Biochemist: The target is a bacterial type II toxin-antitoxin system RelE/ParE family toxin.

Target sequence: MKLVFSPVAIEDLQRLYIFISERNPSSLKKAAKRLRQAFEILKEHPLIGYELDHLTGIRELLVPFGKGNYVIRYRAEKKRVSIAHLWHSREDREAKEA

Starting nanobody, numbered sequentially: QVQLVESGGGLVQAGGSLRLSCTASGRTSDIFNMAWFRQAPGKERDRVSAIIIISDTTWYHDSVKGRFTISRDNAKNTVYLQMNSLKPEDTAVYYCAAGVFFTSRDPSKYDYWGQGTQVTVSS

Structure prediction before any mutation:
Amino acid sequence: MKLVFSPVAIEDLQRLYIFISERNPSSLKKAAKRLRQAFEILKEHPLIGYELDHLTGIRELLVPFGKGNYVIRYRAEKKRVSIAHLWHSREDREAKEA
Amino acid sequence: QVQLVESGGGLVQAGGSLRLSCTASGRTSDIFNMAWFRQAPGKERDRVSAIIIISDTTWYHDSVKGRFTISRDNAKNTVYLQMNSLKPEDTAVYYCAAGVFFTSRDPSKYDYWGQGTQVTVSS
Repeated sequence: MKLVFSPVAIEDLQRLYIFISERNPSSLKKAAKRLRQAFEILKEHPLIGYELDHLTGIRELLVPFGKGNYVIRYRAEKKRVSIAHLWHSREDREAKEA
Repeated sequence: QVQLVESGGGLVQAGGSLRLSCTASGRTSDIFNMAWFRQAPGKERDRVSAIIIISDTTWYHDSVKGRFTISRDNAKNTVYLQMNSLKPEDTAVYYCAAGVFFTSRDPSKYDYWGQGTQVTVSS
């Protein structure tokens, strides 16, 4: 299955990097590894995340890390997985979402 | 630990072409993106092109769009920069870089660097 990042998801990765490096920079490589493993899981098992909306196919995958979770919001499409948003549950989600 | 080795630089006349290669070894599964940077004398290191490994999403600096193409061979852990229609302004040391978290134009955000390869474009 093909994996695609939206422009917003690329910005979210940069924001996550800054968030982690300000709080616990020594965990950056472990965080990156956990996220890459999650992306590979989504490529192989696109339907593994919780379905938020049946009509649009939007799902969320929670990825435990530290004292919270990464949340990957994505769409499982016919031939691809489209990553729409990413954040950590300890971020201020209201500042990053609509 | 990841090691990056560049090759393919050299001297070429304006309008010519070169293909740069960057081969990664070691813990290459840790790499999220690979990028080409260049640094001309008296200038800062600037990102020329990048590719996200898991998705093959590419980025190009406006000054090279349509002339340069980044590609990769996943089986060989190698990224290429095909440089066509070269201009004297493309003269620089070209560096391969790898990042583990995200892609950026900021060189300080990259975790691994090659030693660089000189590209000289003469008129």

Structural biologist: All structures and effects of sequence changes here are inferred from computer predictions, not measured.

Biochemist: Does D56I in the nanobody's CDR2 improve binding?

Structural biologist: No, predicted binding stays about the same. D56 has no steady contact, whereas isoleucine touches target K2 and V4 and forms a backbone hydrogen bond with L3. Binder T57 also bonds to target F5's backbone, but binder I54 loses target K43. The starting design remains the reference.

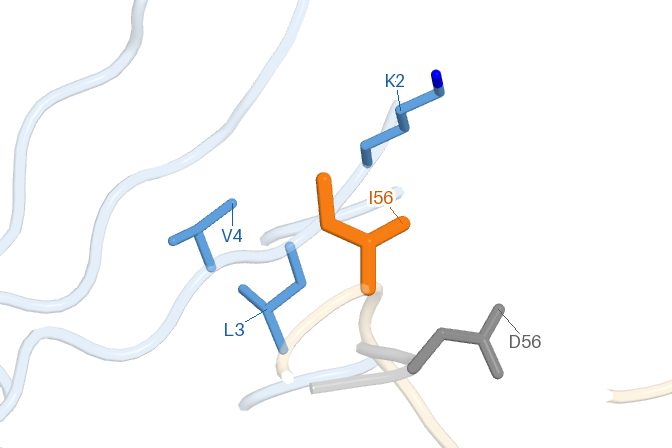
D56I beside target K2, L3 and V4, with the old side chain gray, the new orange and target residues blue. Dashes in these pictures mark polar contacts in a single prediction; the discussion ignores those that don't recur across predictions.

Biochemist: In a word or two, what follows from combining I52L in CDR2 with F101Q, F102L and T103R in CDR3?

Structural biologist: Steep predicted decline. In the reference, I52 rests on target F5, both phenylalanines lie against the helix carrying L13 and Y17, and T103 grazes I10. The variant has no reliable placement. Polar glutamine may suit F101's hydrophobic site poorly, but no change is isolated.

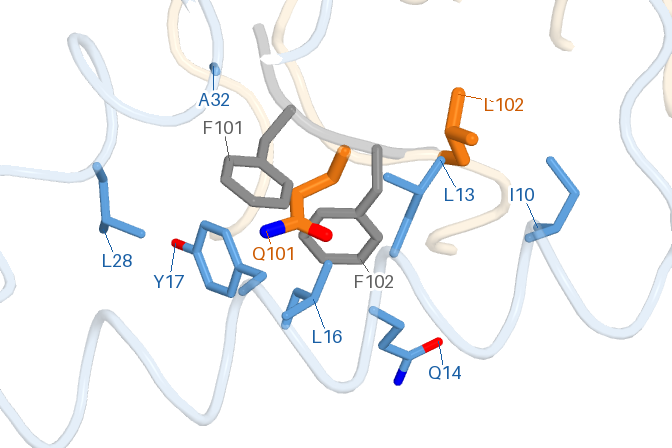
F101Q and F102L overlaid on the earlier pose, near target L13, L16 and Y17.

Biochemist: Is F102R predicted to be the better binder?

Structural biologist: No, predicted far worse. F102 covers target L13, Q14 and Y17, while the arginine variant cannot be positioned confidently. A flexible, charged chain probably substitutes badly for a compact ring there.

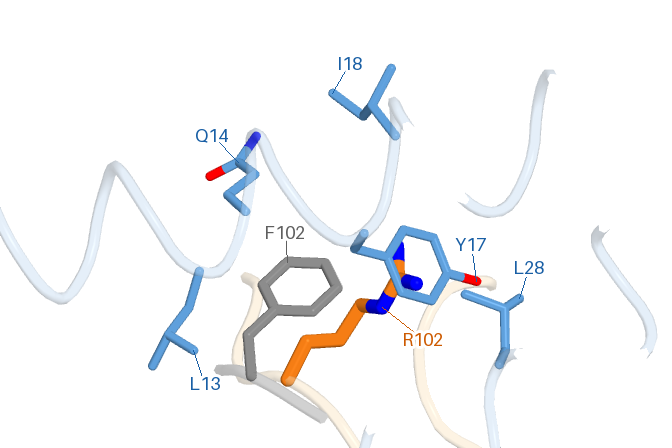
F102R overlaid on the earlier pose, near target L13, Q14 and Y17.

Biochemist: Can V100P, in CDR3, out-bind the reference?

Structural biologist: No, it falls short in the prediction. V100's backbone hydrogen-bonds to target R36, and with proline the binding geometry becomes uncertain. Proline restricts the backbone and might distort the loop just before F101.

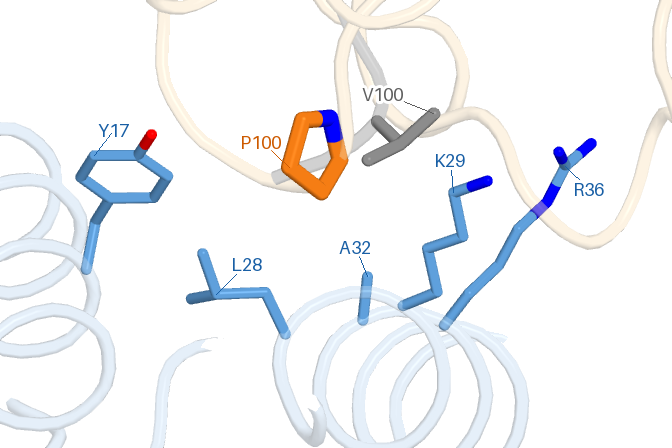
V100P near target Y17, A32 and R36.

Biochemist: Does S55A in CDR2 help binding?

Structural biologist: Yes, predicted binding goes up, making this the new reference. Serine touches target F5; alanine touches both L3 and F5, so dropping the hydroxyl plausibly suits this hydrophobic strand surface. Binder D56 gains a backbone bond with target L3 and binder F32 reaches target R36, although binder I54 loses packing against F5 and K43.

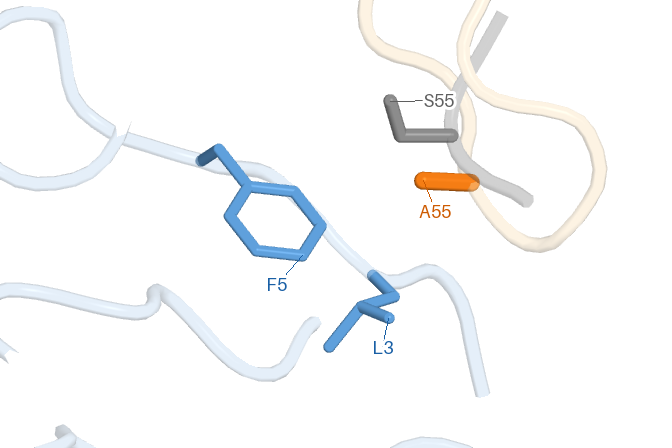
S55A beside target L3 and F5.

Biochemist: Briefly, what comes of I31E, I54L, V100I and K109V, spread across the CDRs?

Structural biologist: A large predicted decline. In the reference, I54 nestles among target L3, F39 and E40, V100 bonds to R36, and I31 and K109 brush R36 and Y17 respectively. No dependable complex emerges for the variant, and the changes cannot be judged separately.

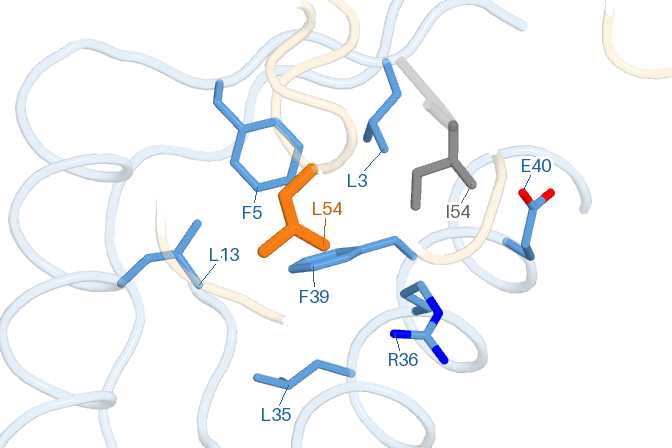
I54L overlaid on the earlier pose, near target L3, F39 and E40.

Biochemist: Is F32L, in CDR1, expected to bind better?

Structural biologist: No, much worse. Phenylalanine spans target F5, L13, R36 and F39, whereas leucine keeps only L13 and F39. Target R36 also loses its salt bridge with binder D30 and its bond to V100, despite new contacts with I31 and I54. Leucine seems too small to bridge the strand and helices.

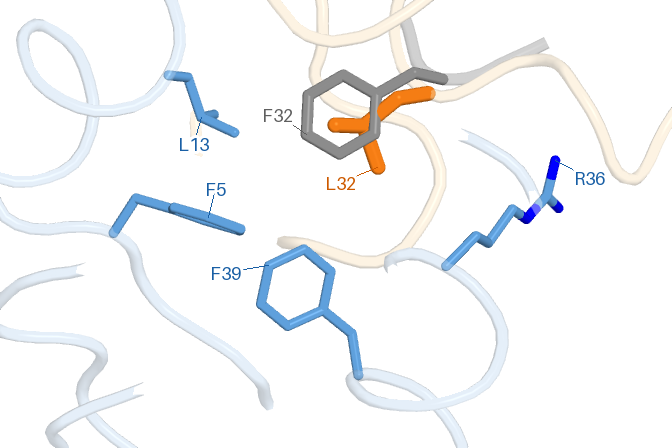
F32L among target F5, L13, R36 and F39.

Biochemist: Can F101I beat the reference?

Structural biologist: No, it is predicted to fall far short. F101 fills a pocket between helices, lined by target L16, Y17, I20, A31, A32 and L35. Isoleucine reaches just Y17, L28 and A32, and binder V100's bond to target R36 disappears. Hydrophobicity apparently is insufficient without the ring's reach.

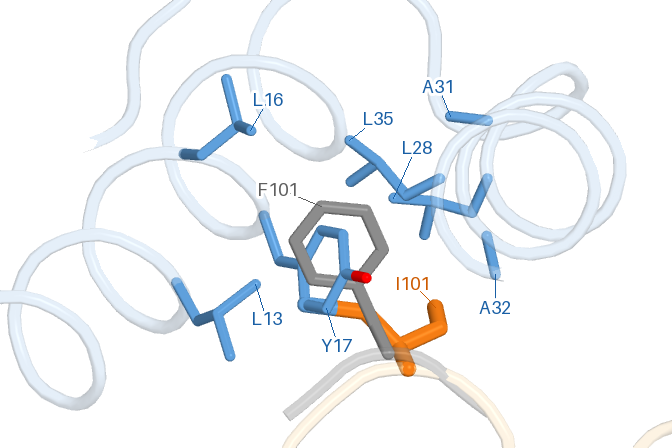
F101I among target L16, Y17, A32 and L35.

Biochemist: Does I31D in CDR1 strengthen binding?

Structural biologist: No, predicted binding is far weaker, with no trustworthy arrangement of the complex. I31 only grazes target R36, so its contacts don't explain the loss. It may help shape the loop beside F32.

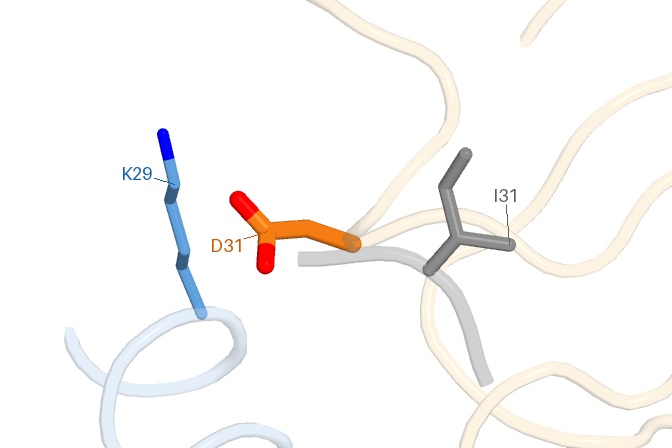
I31D near target K29.

Biochemist: A verdict on F102L alone?

Structural biologist: Decline, as modelled. Leucine keeps target Q14 and Y17 but loses L13, while binder F32 slips off target F5. Leucine probably covers this helix face less well than a flat ring. The reference still carries only S55A.

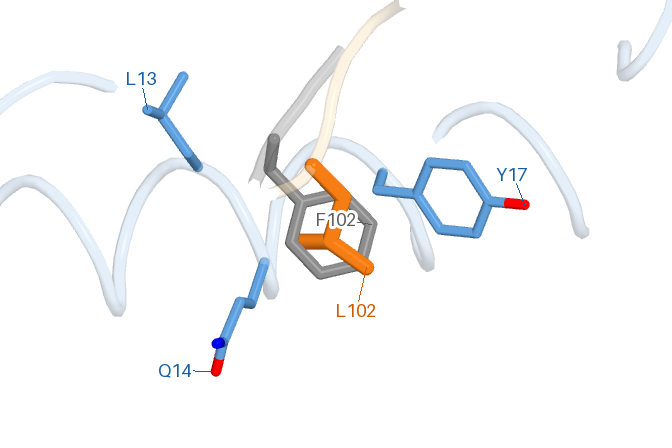
F102L beside target L13, Q14 and Y17.

Biochemist: Is T57D, in CDR2, predicted to be better?

Structural biologist: No, far worse. Threonine hydrogen-bonds to the backbone of target F5, and the aspartate variant has no convincing placement. Aspartate cannot donate a bond as a hydroxyl can, and its charge may be costly against the strand.

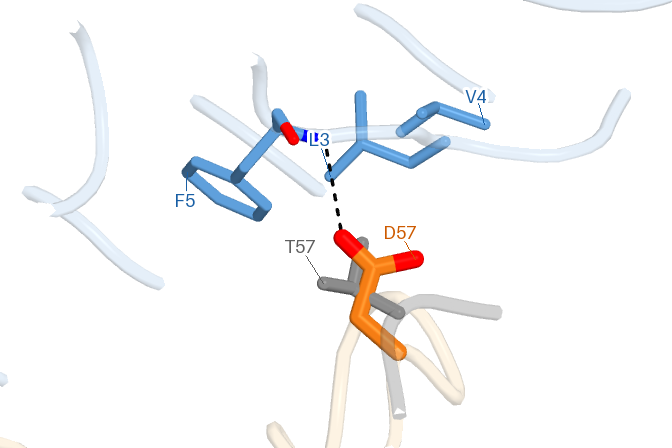
T57D beside target L3, V4 and F5.

Biochemist: Can F32I outdo the reference?

Structural biologist: No, it trails badly in the prediction. The ring's contacts with target F5, L13, R36 and F39 give way to an uncertain complex. Together with leucine, this suggests that smaller aliphatic chains cannot fill the site.

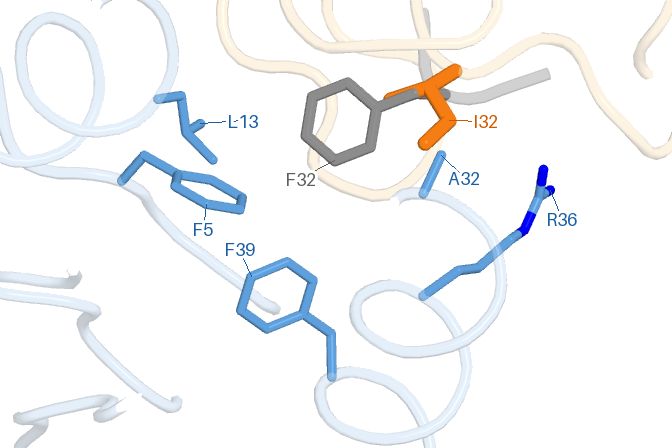
F32I among target F5, L13, R36 and F39.

Biochemist: Does V100W improve binding?

Structural biologist: No, predicted binding drops sharply. Valine contacts target R36 through its backbone, and the tryptophan variant cannot be placed reliably. Bulk here, like proline's rigidity, may disturb how the loop presents F101.

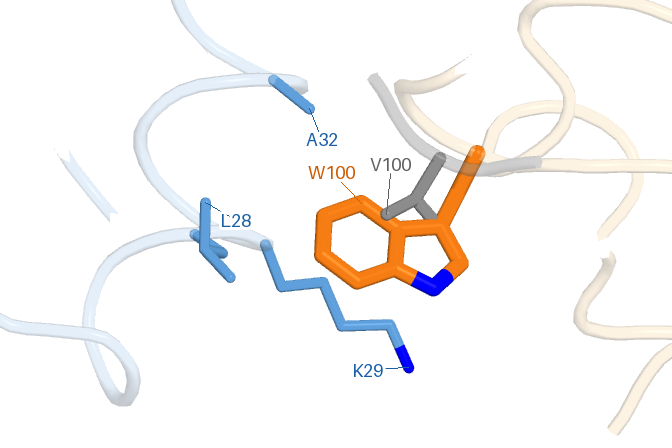
V100W near target L28, K29 and A32.

Biochemist: And the short verdict on F102K?

Structural biologist: Severe predicted decline. Phenylalanine's packing on target L13, Q14 and Y17 is replaced by no settled pose. As with arginine, a long, positively charged chain appears ill suited to this surface.

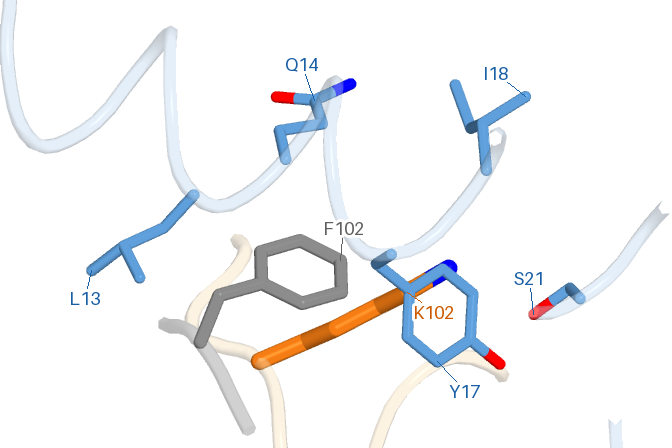
F102K overlaid on the earlier pose, near target L13, Q14 and Y17.

Biochemist: Is F102H the better binder in the prediction?

Structural biologist: Yes, predicted better, and it becomes the reference. Histidine keeps target Y17 but gives up L13 and Q14. Meanwhile CDR1 shifts: binder S29 and D30 trade their bonds to target R36 for contacts with K33 and K29, and binder T28's backbone takes up R36. Keeping a flat ring may matter, but the contacts don't clearly explain the gain.

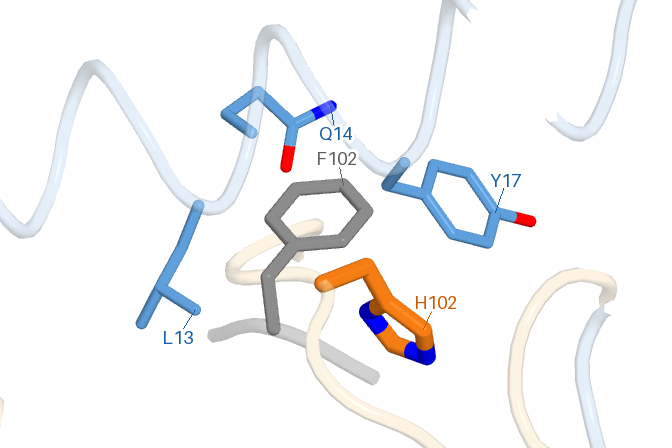
F102H beside target L13, Q14 and Y17.

Biochemist: Can D56G, H102F, T103V and S104P together out-bind that reference?

Structural biologist: Yes, they are predicted to, and all carry forward. The restored F102 adds target L13 and Q14 to Y17, and CDR1 regains its earlier bonds to target R36, including D30's salt bridge. G56, V103 and P104 make no steady contacts, so T103's hydrogen bonds to target Q14 are lost, along with light touches from D56 and S104. These changes may act through loop shape, but none can be credited individually.

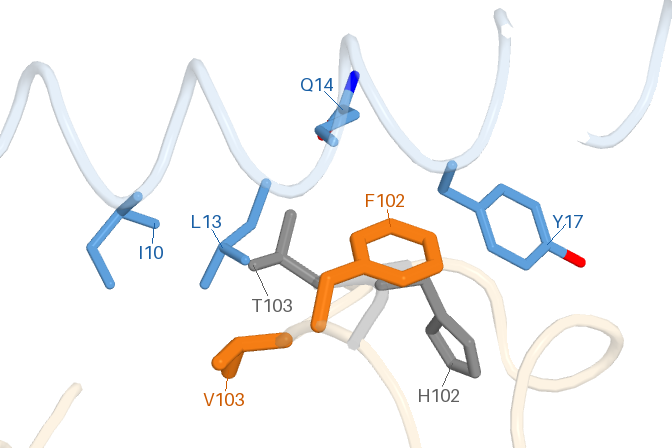
H102F and T103V near target I10, L13, Q14 and Y17.

Biochemist: Does combining F32L, N33A, A55S and K109E raise binding?

Structural biologist: No, it is predicted to be much weaker, with the binder's position unresolved. In the reference, F32 spans its hydrophobic site, A55 meets target L3 and F5, K109 lies on Y17, and N33 has no steady contact. Leucine at 32 and serine at 55 were each less favorable earlier, but their shares here are unknown.

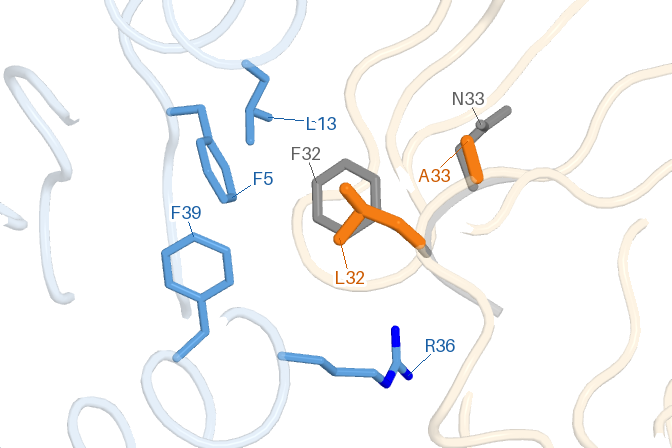
F32L and N33A near target F5, L13, R36 and F39.

Biochemist: In brief, what does K109Q in CDR3 do?

Structural biologist: A large predicted decline. Lysine lies against target Y17, which glutamine scarcely reaches, although a potentially repulsive approach of binder R27 to target K33 also disappears. Lysine's length, or its positive charge near the aromatic ring, may be what counts.

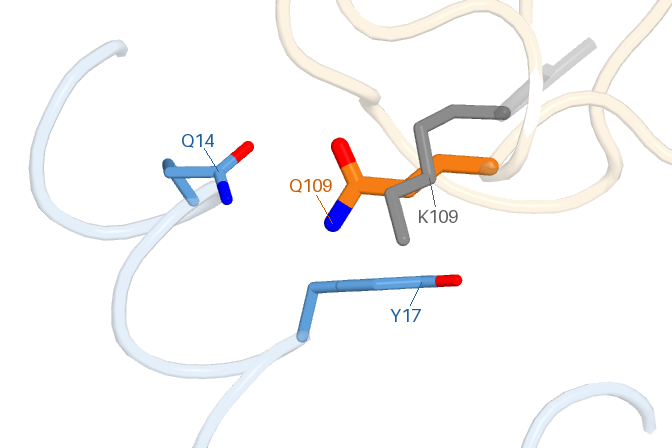
K109Q near target Q14 and Y17.

Biochemist: Which design is best overall?

Structural biologist: The one carrying S55A, D56G, T103V and S104P. It has a confidently modelled interface and is predicted to bind far better than the start.

Final sequence: QVQLVESGGGLVQAGGSLRLSCTASGRTSDIFNMAWFRQAPGKERDRVSAIIIIAGTTWYHDSVKGRFTISRDNAKNTVYLQMNSLKPEDTAVYYCAAGVFFVPRDPSKYDYWGQGTQVTVSS

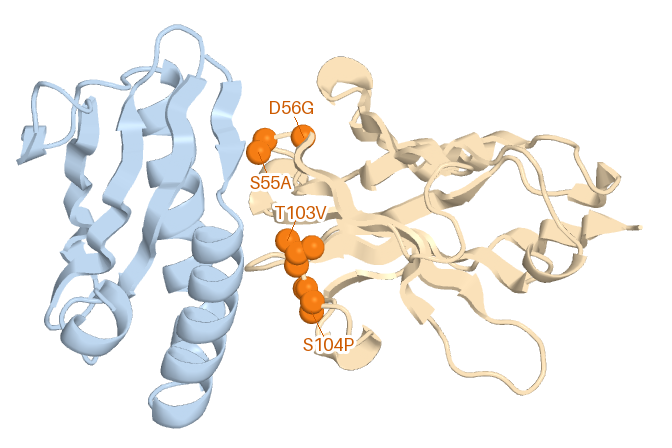
The final complex, with the target pale blue, the binder pale orange and side chains differing from the start as orange spheres.

Biochemist: What does this target want from a binder?

Structural biologist: The predictions favor rings on its hydrophobic surfaces: binder F32 across target F5, L13 and F39, F101 between the helices, and phenylalanine or histidine at 102 against Y17. They also favor a small nonpolar A55 against target L3 and F5, threonine at 57, and lysine at 109 beside target Y17. Binder I52 and I54 add hydrophobic packing, and target R36 receives backbone bonds from CDR1 and V100, plus a D30 salt bridge that the histidine variant does without.

They disfavor smaller aliphatic replacements for the rings, lysine or arginine at 102, aspartate at 31 or 57, proline or tryptophan at 100, and glutamine at 109.